Editing a nanobody against a DUF2255 domain-containing protein

The target, a DUF2255 domain-containing protein, has the sequence: MTVQELETLVQSKKVHQIRCGDHRFIDITIVATEGRFFVRQYKFRKRSWYDAFLVNPEGAMKIGDLEVEIKGVVPDDIDQVNPKVNKAYRKLLGLIYPAMRLTYDTKKHEASTLELVPTL

The starting nanobody is: QVQLQESGGGLVQPGGSLRLSCAASGRTISNNPMSWFRQAPGKEREFVAVAGPNGGATFYADSVQGRFTVSRDDAKNTVYLQMNSLKPEDTAVYYCAILEVDEGDGIIDYWGQGTQVTVSA

Here is the predicted structure of the unmutated complex.
Amino acid sequence: MTVQELETLVQSKKVHQIRCGDHRFIDITIVATEGRFFVRQYKFRKRSWYDAFLVNPEGAMKIGDLEVEIKGVVPDDIDQVNPKVNKAYRKLLGLIYPAMRLTYDTKKHEASTLELVPTL
Amino acid sequence: QVQLQESGGGLVQPGGSLRLSCAASGRTISNNPMSWFRQAPGKEREFVAVAGPNGGATFYADSVQGRFTVSRDDAKNTVYLQMNSLKPEDTAVYYCAILEVDEGDGIIDYWGQGTQVTVSA
Repeated sequence: MTVQELETLVQSKKVHQIRCGDHRFIDITIVATEGRFFVRQYKFRKRSWYDAFLVNPEGAMKIGDLEVEIKGVVPDDIDQVNPKVNKAYRKLLGLIYPAMRLTYDTKKHEASTLELVPTL
Repeated sequence: QVQLQESGGGLVQPGGSLRLSCAASGRTISNNPMSWFRQAPGKEREFVAVAGPNGGATFYADSVQGRFTVSRDDAKNTVYLQMNSLKPEDTAVYYCAILEVDEGDGIIDYWGQGTQVTVSA
């Protein structure tokens, strides 16, 4: 499977699943842009999937029946990639995404960008 | 799973008022932003208003600021759009939309079927 094929599958639905380490799979929105995959927090709860990946980057993402091993890491280029990630969320969610951002802490949302690096 | 049902649309004269309702079923919506959008014939859908979760802030498109008021009654699981001083350019199908964010930060949007508002003499 190519990265481009995976990108197309990720972009086909608004919600997929991820798992950190041996935890259970949880629902999450994954966006893709330029062959890279990203997730963000919208609710900032204690003991989140984000905090779990900071401790153990190994995990998996589940796209329909397809399970792909990943590493969840903070991108080294977060300031450069975040505008592209914003566009990817806007493309996936449409006009409801900018409306949603008016009601939430957008600085925390963008600071929570985590990259999912697949092992293909 | 959430279902949204808009009501309250109709025909009204310029300067008149209408109150739209959007009743949600399937689960409680108090933790979700609730938005109104509209689409006039031959035009793209556009943002009208949003009410933030848990009695949070409201925001409006410039074209409706001061004339429209979005509100919510979380006990009735319903969002409202009070439309005053209506103009012919407000003629559109009005949609309510909810954005659900689950425990894992999965984002799902739900849309109503829409209700027609027609403003003409």

Residues are numbered sequentially along each chain, not by an antibody scheme, and all edits are in the binder. Every structure and binding outcome here comes from computation rather than measurement.

The site includes a largely hydrophobic helical surface, formed by target L93, L95, I96, A99, M100, L102 and T103. Binder F37 and F47 in the framework, V50 and F59 in CDR2, and L99 in CDR3 lie against it. CDR3 also reaches strand and loop residues, including target K14, D27, T29, Y42, K43 and R45, as well as target W49. The starting nanobody is the first working design, and each variant is built on and compared with the current one.

1. P53S in CDR2 and G106W in CDR3 are together computed to be highly unfavorable. Binder P53 only grazes target T103, while binder G106 sits close to target V15, D27, I28 and T29. The variant cannot be placed reliably on the target, so its contacts are unknown. Tryptophan may be too large for the glycine's place.

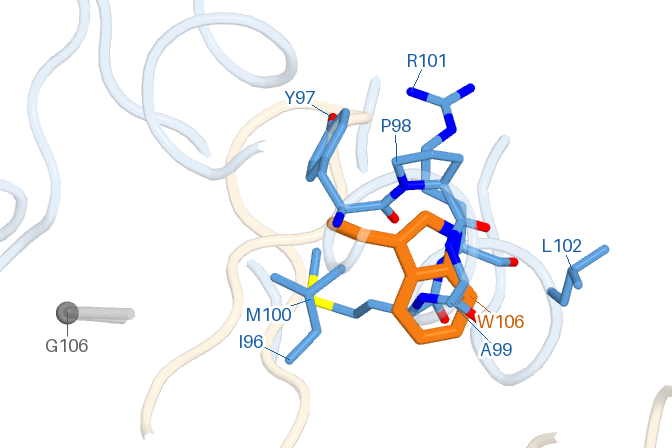
G106W laid onto the earlier design's pose, with the old residue gray, the new one orange and target I96 through L102 blue. Here and below, any dashes link polar atoms that lie close in one sampled model; the text goes by what most predictions agree on, which may be fewer bonds.

2. G104S and G106N, both in CDR3, have a negative predicted effect. Serine rests on target I26, replacing the glycine's backbone hydrogen bond to target W49. Asparagine meets target V15, D27 and I28 and hydrogen-bonds to T29, but binder D105 loses its backbone pairing with that threonine. The added side chains may displace the loop.

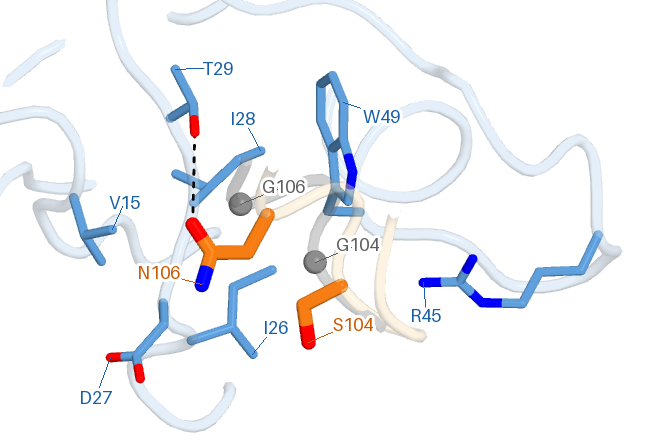
G104S and G106N with target V15, I26, D27, T29 and W49.

3. P33M in CDR1 is superior by the score. Proline hardly reaches target T103, whereas methionine lies against target I96, A99, M100 and T103. A flexible, nonpolar side chain probably suits this helical surface by covering area that proline leaves open. P33M enters the working design.

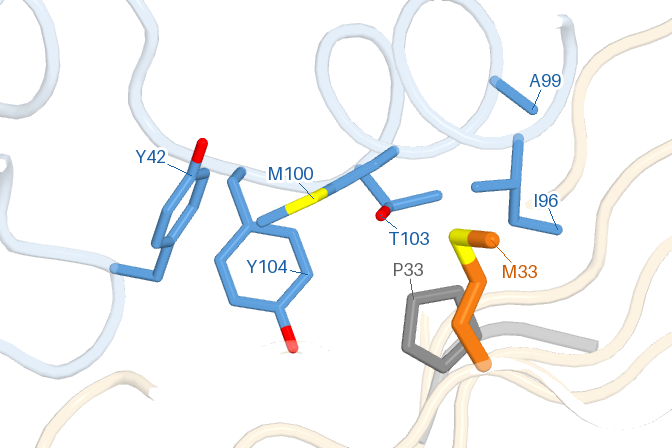
P33M with target I96, A99, M100 and T103.

4. With D102G and G106P in CDR3, the modelled interaction gets much weaker. The edits remove an acid near target D27 and a glycine beside the same strand. No dependable pose emerges to explain the result, though proline may forbid a backbone shape that the loop needs.

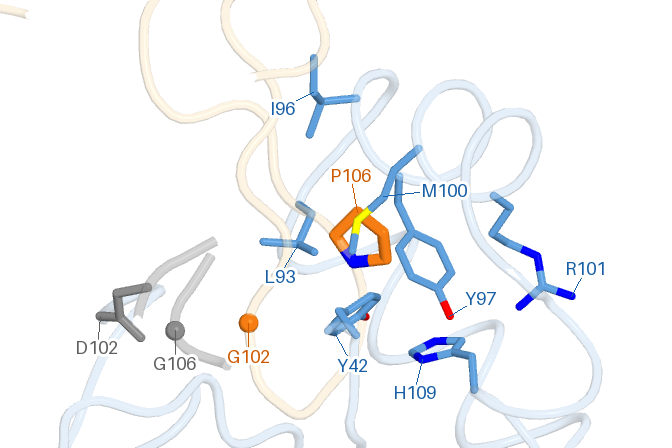
G106P and D102G overlaid on the earlier design's pose, with target Y42, L93, I96 and M100.

5. Pairing F59W in CDR2 with G106N is computed to be unfavorable. Phenylalanine touches target L102 and T103; tryptophan keeps the leucine contact and hydrogen-bonds to its backbone. Asparagine again bonds to target T29, while binder D105 loses its backbone pairing there and binder I107 its packing. The repeated backbone loss casts suspicion on G106N, although neither variant isolates it.

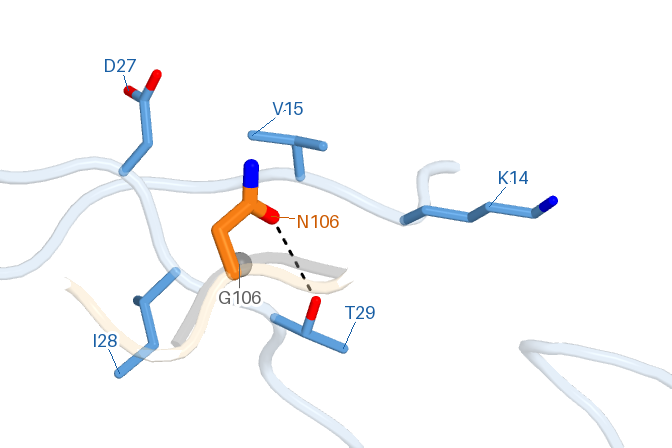
G106N with target V15, D27, I28 and T29.

6. G104F alone is far inferior by the score. Glycine lightly brushes target I26, D27, I28 and W49, and phenylalanine settles against I26. That added contact does not explain the decline. This part of CDR3 may depend on glycine's small size or backbone freedom.

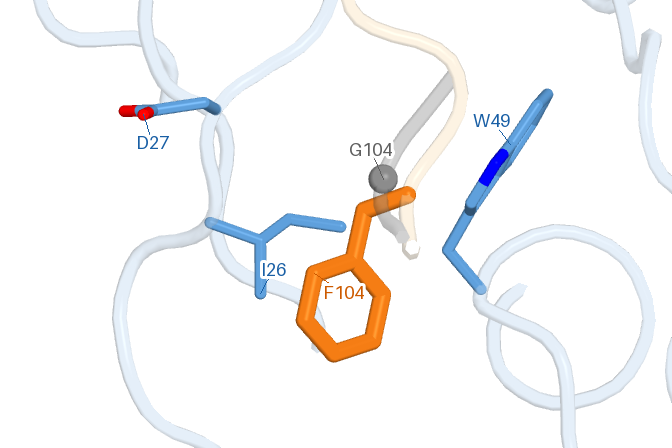
G104F with target I26, D27 and W49.

7. For D102N with I107W, both in CDR3, the predicted effect is strongly negative. Asparagine removes the like charge near target D27. Tryptophan retains isoleucine's contacts with target T29, Y42, L93 and M100 and adds Y97. However, binder M33, F47 and V50 lose target I96, L102 and T103, respectively, suggesting that the bulky ring shifts the binder on the helical surface.

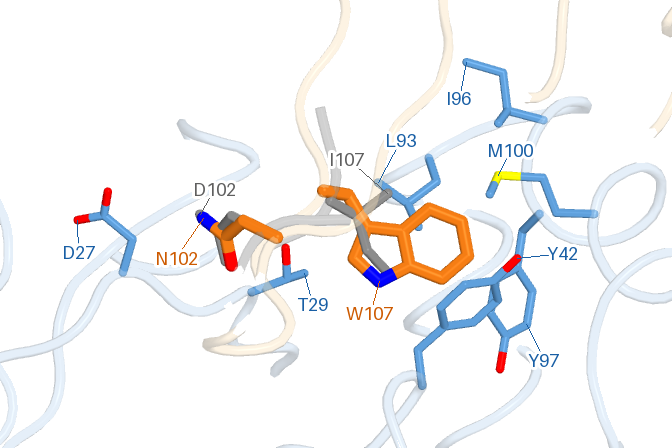
I107W and D102N with target D27, T29, Y42, L93, Y97 and M100.

8. E103D and I108Y in CDR3 make the modelled interaction stronger. Either acid at binder position 103 makes only glancing contact with basic residues such as target R45. Isoleucine scarcely reaches target V15, whereas tyrosine rests on it and hydrogen-bonds to target D27. A ring with a polar tip plausibly suits these neighbors, but the edits are not tested separately. Both join P33M in the working design.

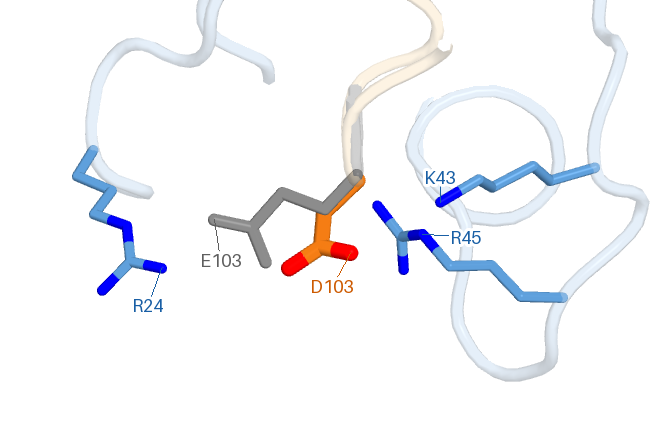
E103D with target R24, K43 and R45.

9. M33W in CDR1 and G104E in CDR3 are computed to be very unfavorable. Tryptophan keeps target M100 and T103 but trades I96 and A99 for Y104. Glutamate touches target I26 and forms salt bridges with target R24 and R45, while the backbone bond to target W49 disappears. Binder F47 and V50 also lose helical contacts. The new charge pairs apparently cannot offset these disruptions.

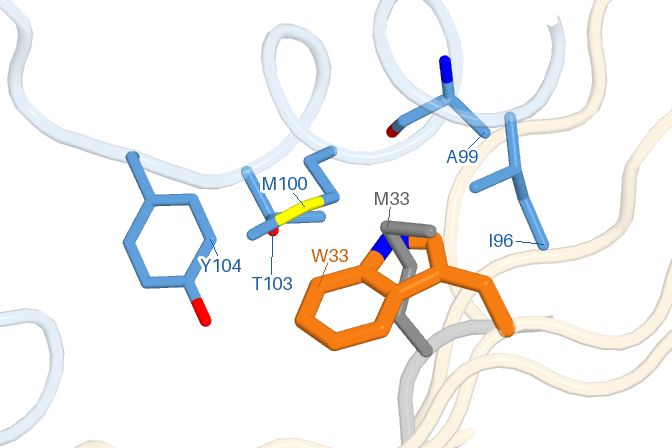
M33W with target I96, A99, M100, T103 and Y104.

10. D102N with I107L leaves the modelled interaction about the same. The like charge near target D27 goes, and leucine keeps isoleucine's contacts except target Y42. Binder D109 gains packing against target K14, while binder M33 loses target T103. Small gains and losses may cancel, and neither edit is carried forward.

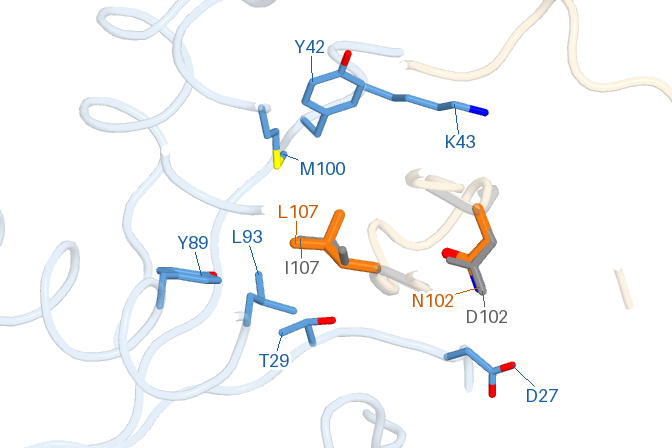
I107L and D102N with target D27, T29, Y42, L93 and M100.

11. The variant carrying D102N and D105N is inferior by the score. Binder D105 hydrogen-bonds to the backbone of target Y42 and K43. Asparagine loses those bonds and the packing against Y42, though it keeps target T29, Q41 and W49; binder V50 also loses target L102. Since D102N appears in the preceding neutral variant, D105N is the likelier cause. A carboxylate accepts hydrogen bonds on both oxygens, whereas an amide replaces one with a donor.

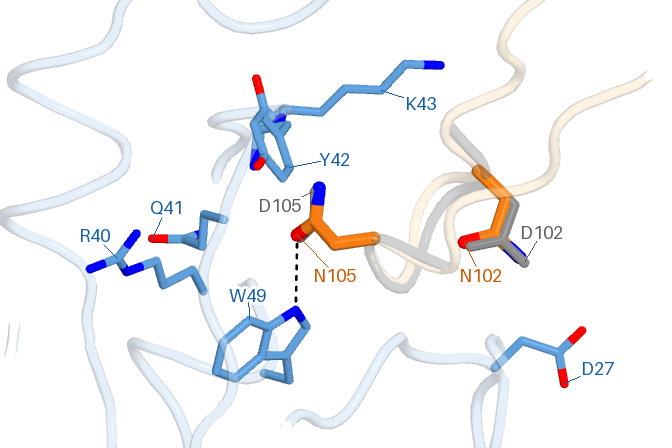
D105N and D102N with target D27, Q41, Y42, K43 and W49.

12. D109F in CDR3 has a large negative predicted effect. Aspartate forms a salt bridge with target K14 and touches target I96. Phenylalanine touches both but cannot pair with the charge. Contacts shift elsewhere too, with binder F47 replacing binder F37 and R45 against target L95. The salt bridge probably helps hold the binder in position.

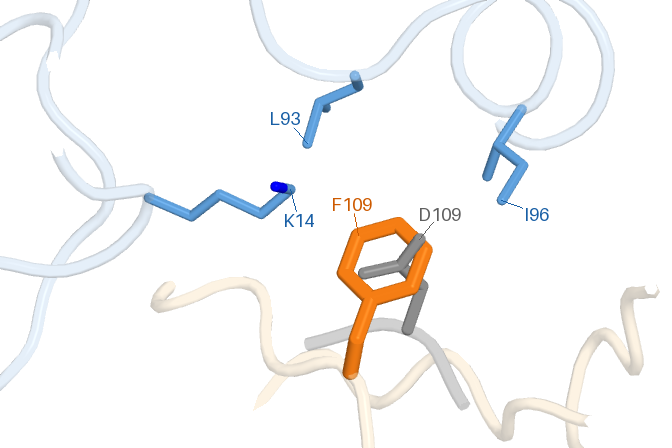
D109F with target K14, L93 and I96.

13. After D103S and G104Q, the modelled interaction is far weaker. Serine gains a backbone hydrogen bond to target R45, which aspartate only skims. Glutamine bonds to the same arginine, touches target I26 and preserves the backbone bond to target W49. These contacts do not explain the outcome; losing either the negative charge or glycine's flexibility may be costly.

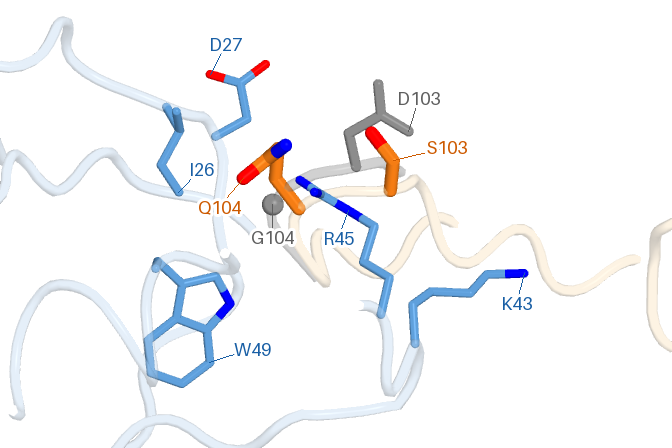
G104Q and D103S with target I26, K43, R45 and W49.

14. G52T in CDR2 with Y108M in CDR3 is computed to be unfavorable. Threonine meets target A99, where glycine only grazes target T103. Methionine touches target V15 and D27 but lacks tyrosine's hydrogen bond. Binder F37 loses target L95 and I96 as binder F47 gains them. Either the missing bond or this rearrangement could be responsible.

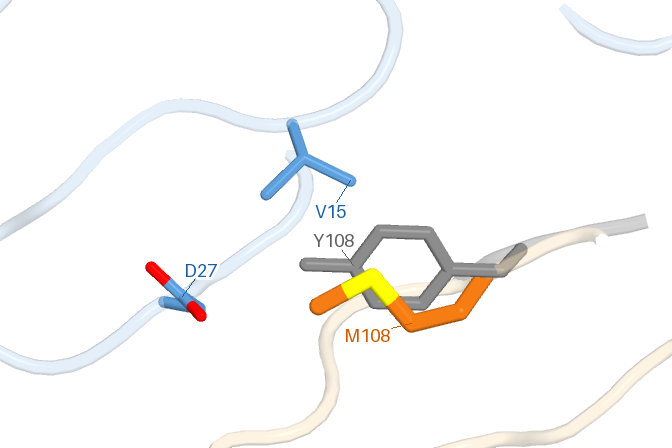
Y108M with target V15 and D27.

15. L99Y, near the start of CDR3, is greatly inferior by the score. Both side chains contact target I96 and M100, but with tyrosine, binder V50 loses target A99, L102 and T103. The larger ring may prop CDR2 away from the helical surface.

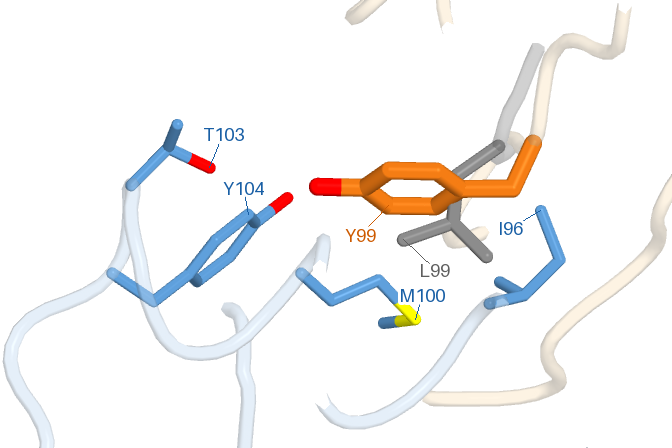
L99Y with target I96, M100, T103 and Y104.

16. For A51S in CDR2 with L99I in CDR3, the predicted effect is positive. Alanine brushes target T103, and serine makes no lasting target contact. Isoleucine keeps leucine's contacts with target I96 and M100. Binder W111 gains target I96, while binder M33 loses target I96 and A99. The differently branched side chain may fit better, but the contacts do not establish which edit helps. Both enter the working design.

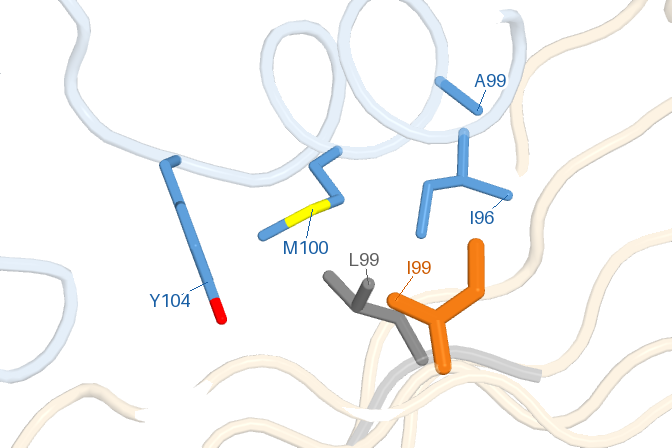
L99I with target I96, A99, M100 and Y104.

17. I99F and D105M in CDR3 are computed to be strongly unfavorable. The variant has no trustworthy pose from which to read new contacts. Phenylalanine may crowd target I96 and M100, where isoleucine fits, and methionine cannot reproduce aspartate's side-chain hydrogen bonds to target Y42, K43 and W49.

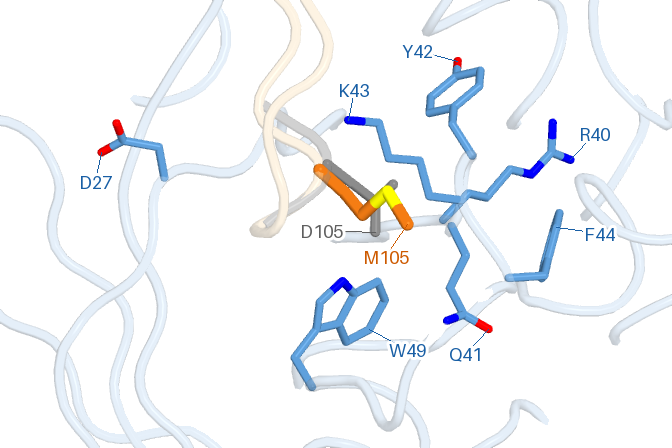
D105M with target Q41, Y42, K43 and W49.

18. With G106Y alone, the modelled interaction gets much weaker. Tyrosine presses against target K14, V15, D27 and I28, replacing glycine's light contacts. Binder G104 loses its backbone bond to target W49, and binder D105 and I107 lose theirs to target T29. As with asparagine, a side chain here seems to pry the neighboring backbone off the target.

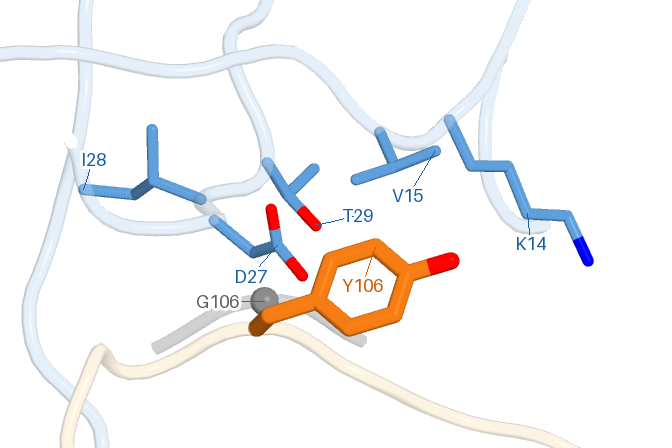
G106Y with target K14, V15, D27, I28 and T29.

The best design overall is variant 16, carrying P33M, A51S, L99I, E103D and I108Y. It is far superior to the start by the score, and its interface is predicted with confidence.

Its sequence is: QVQLQESGGGLVQPGGSLRLSCAASGRTISNNMMSWFRQAPGKEREFVAVSGPNGGATFYADSVQGRFTVSRDDAKNTVYLQMNSLKPEDTAVYYCAIIEVDDGDGIYDYWGQGTQVTVSA

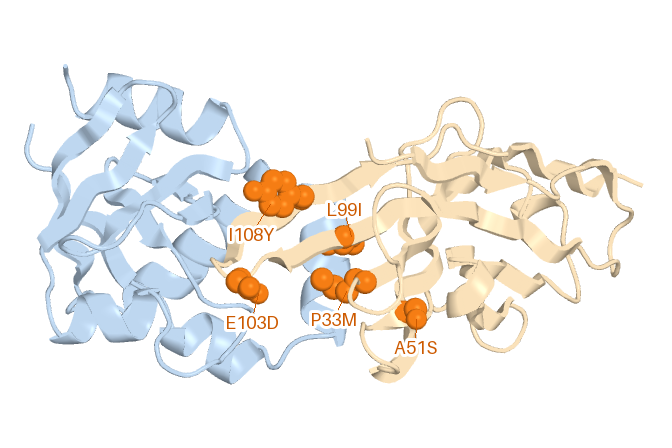
The final complex, with the target pale blue, the binder pale orange and side chains that differ from the start as orange spheres.

On the target's helical surface, the predictions favor nonpolar side chains of moderate size: methionine at binder position 33, isoleucine at 99 (tested alongside A51S), and isoleucine or leucine at 107. Binder F37, F47, V50, F59 and W111 complete this patch. Every variant with an aromatic ring at binder position 33, 99 or 107 is computed to fare much worse, though only L99Y is tested alone.

Along the target's strands and loops, the predictions favor specific polar partners. Binder D105 bonds to target T29, Y42, K43 and W49, and binder D109 pairs with target K14. Binder Y108 spans target V15 and D27, while binder D103 forms salt bridges with target K43 and R45 in the final model. No variant removing the like charge at binder D102 shows a predicted gain.

The predictions also favor keeping glycine at binder positions 104 and 106, and disfavor removing the acids at 105 and 109. Above all, they argue against bulk that adds local contacts at the expense of CDR3's backbone hydrogen bonds or the neighboring hydrophobic packing.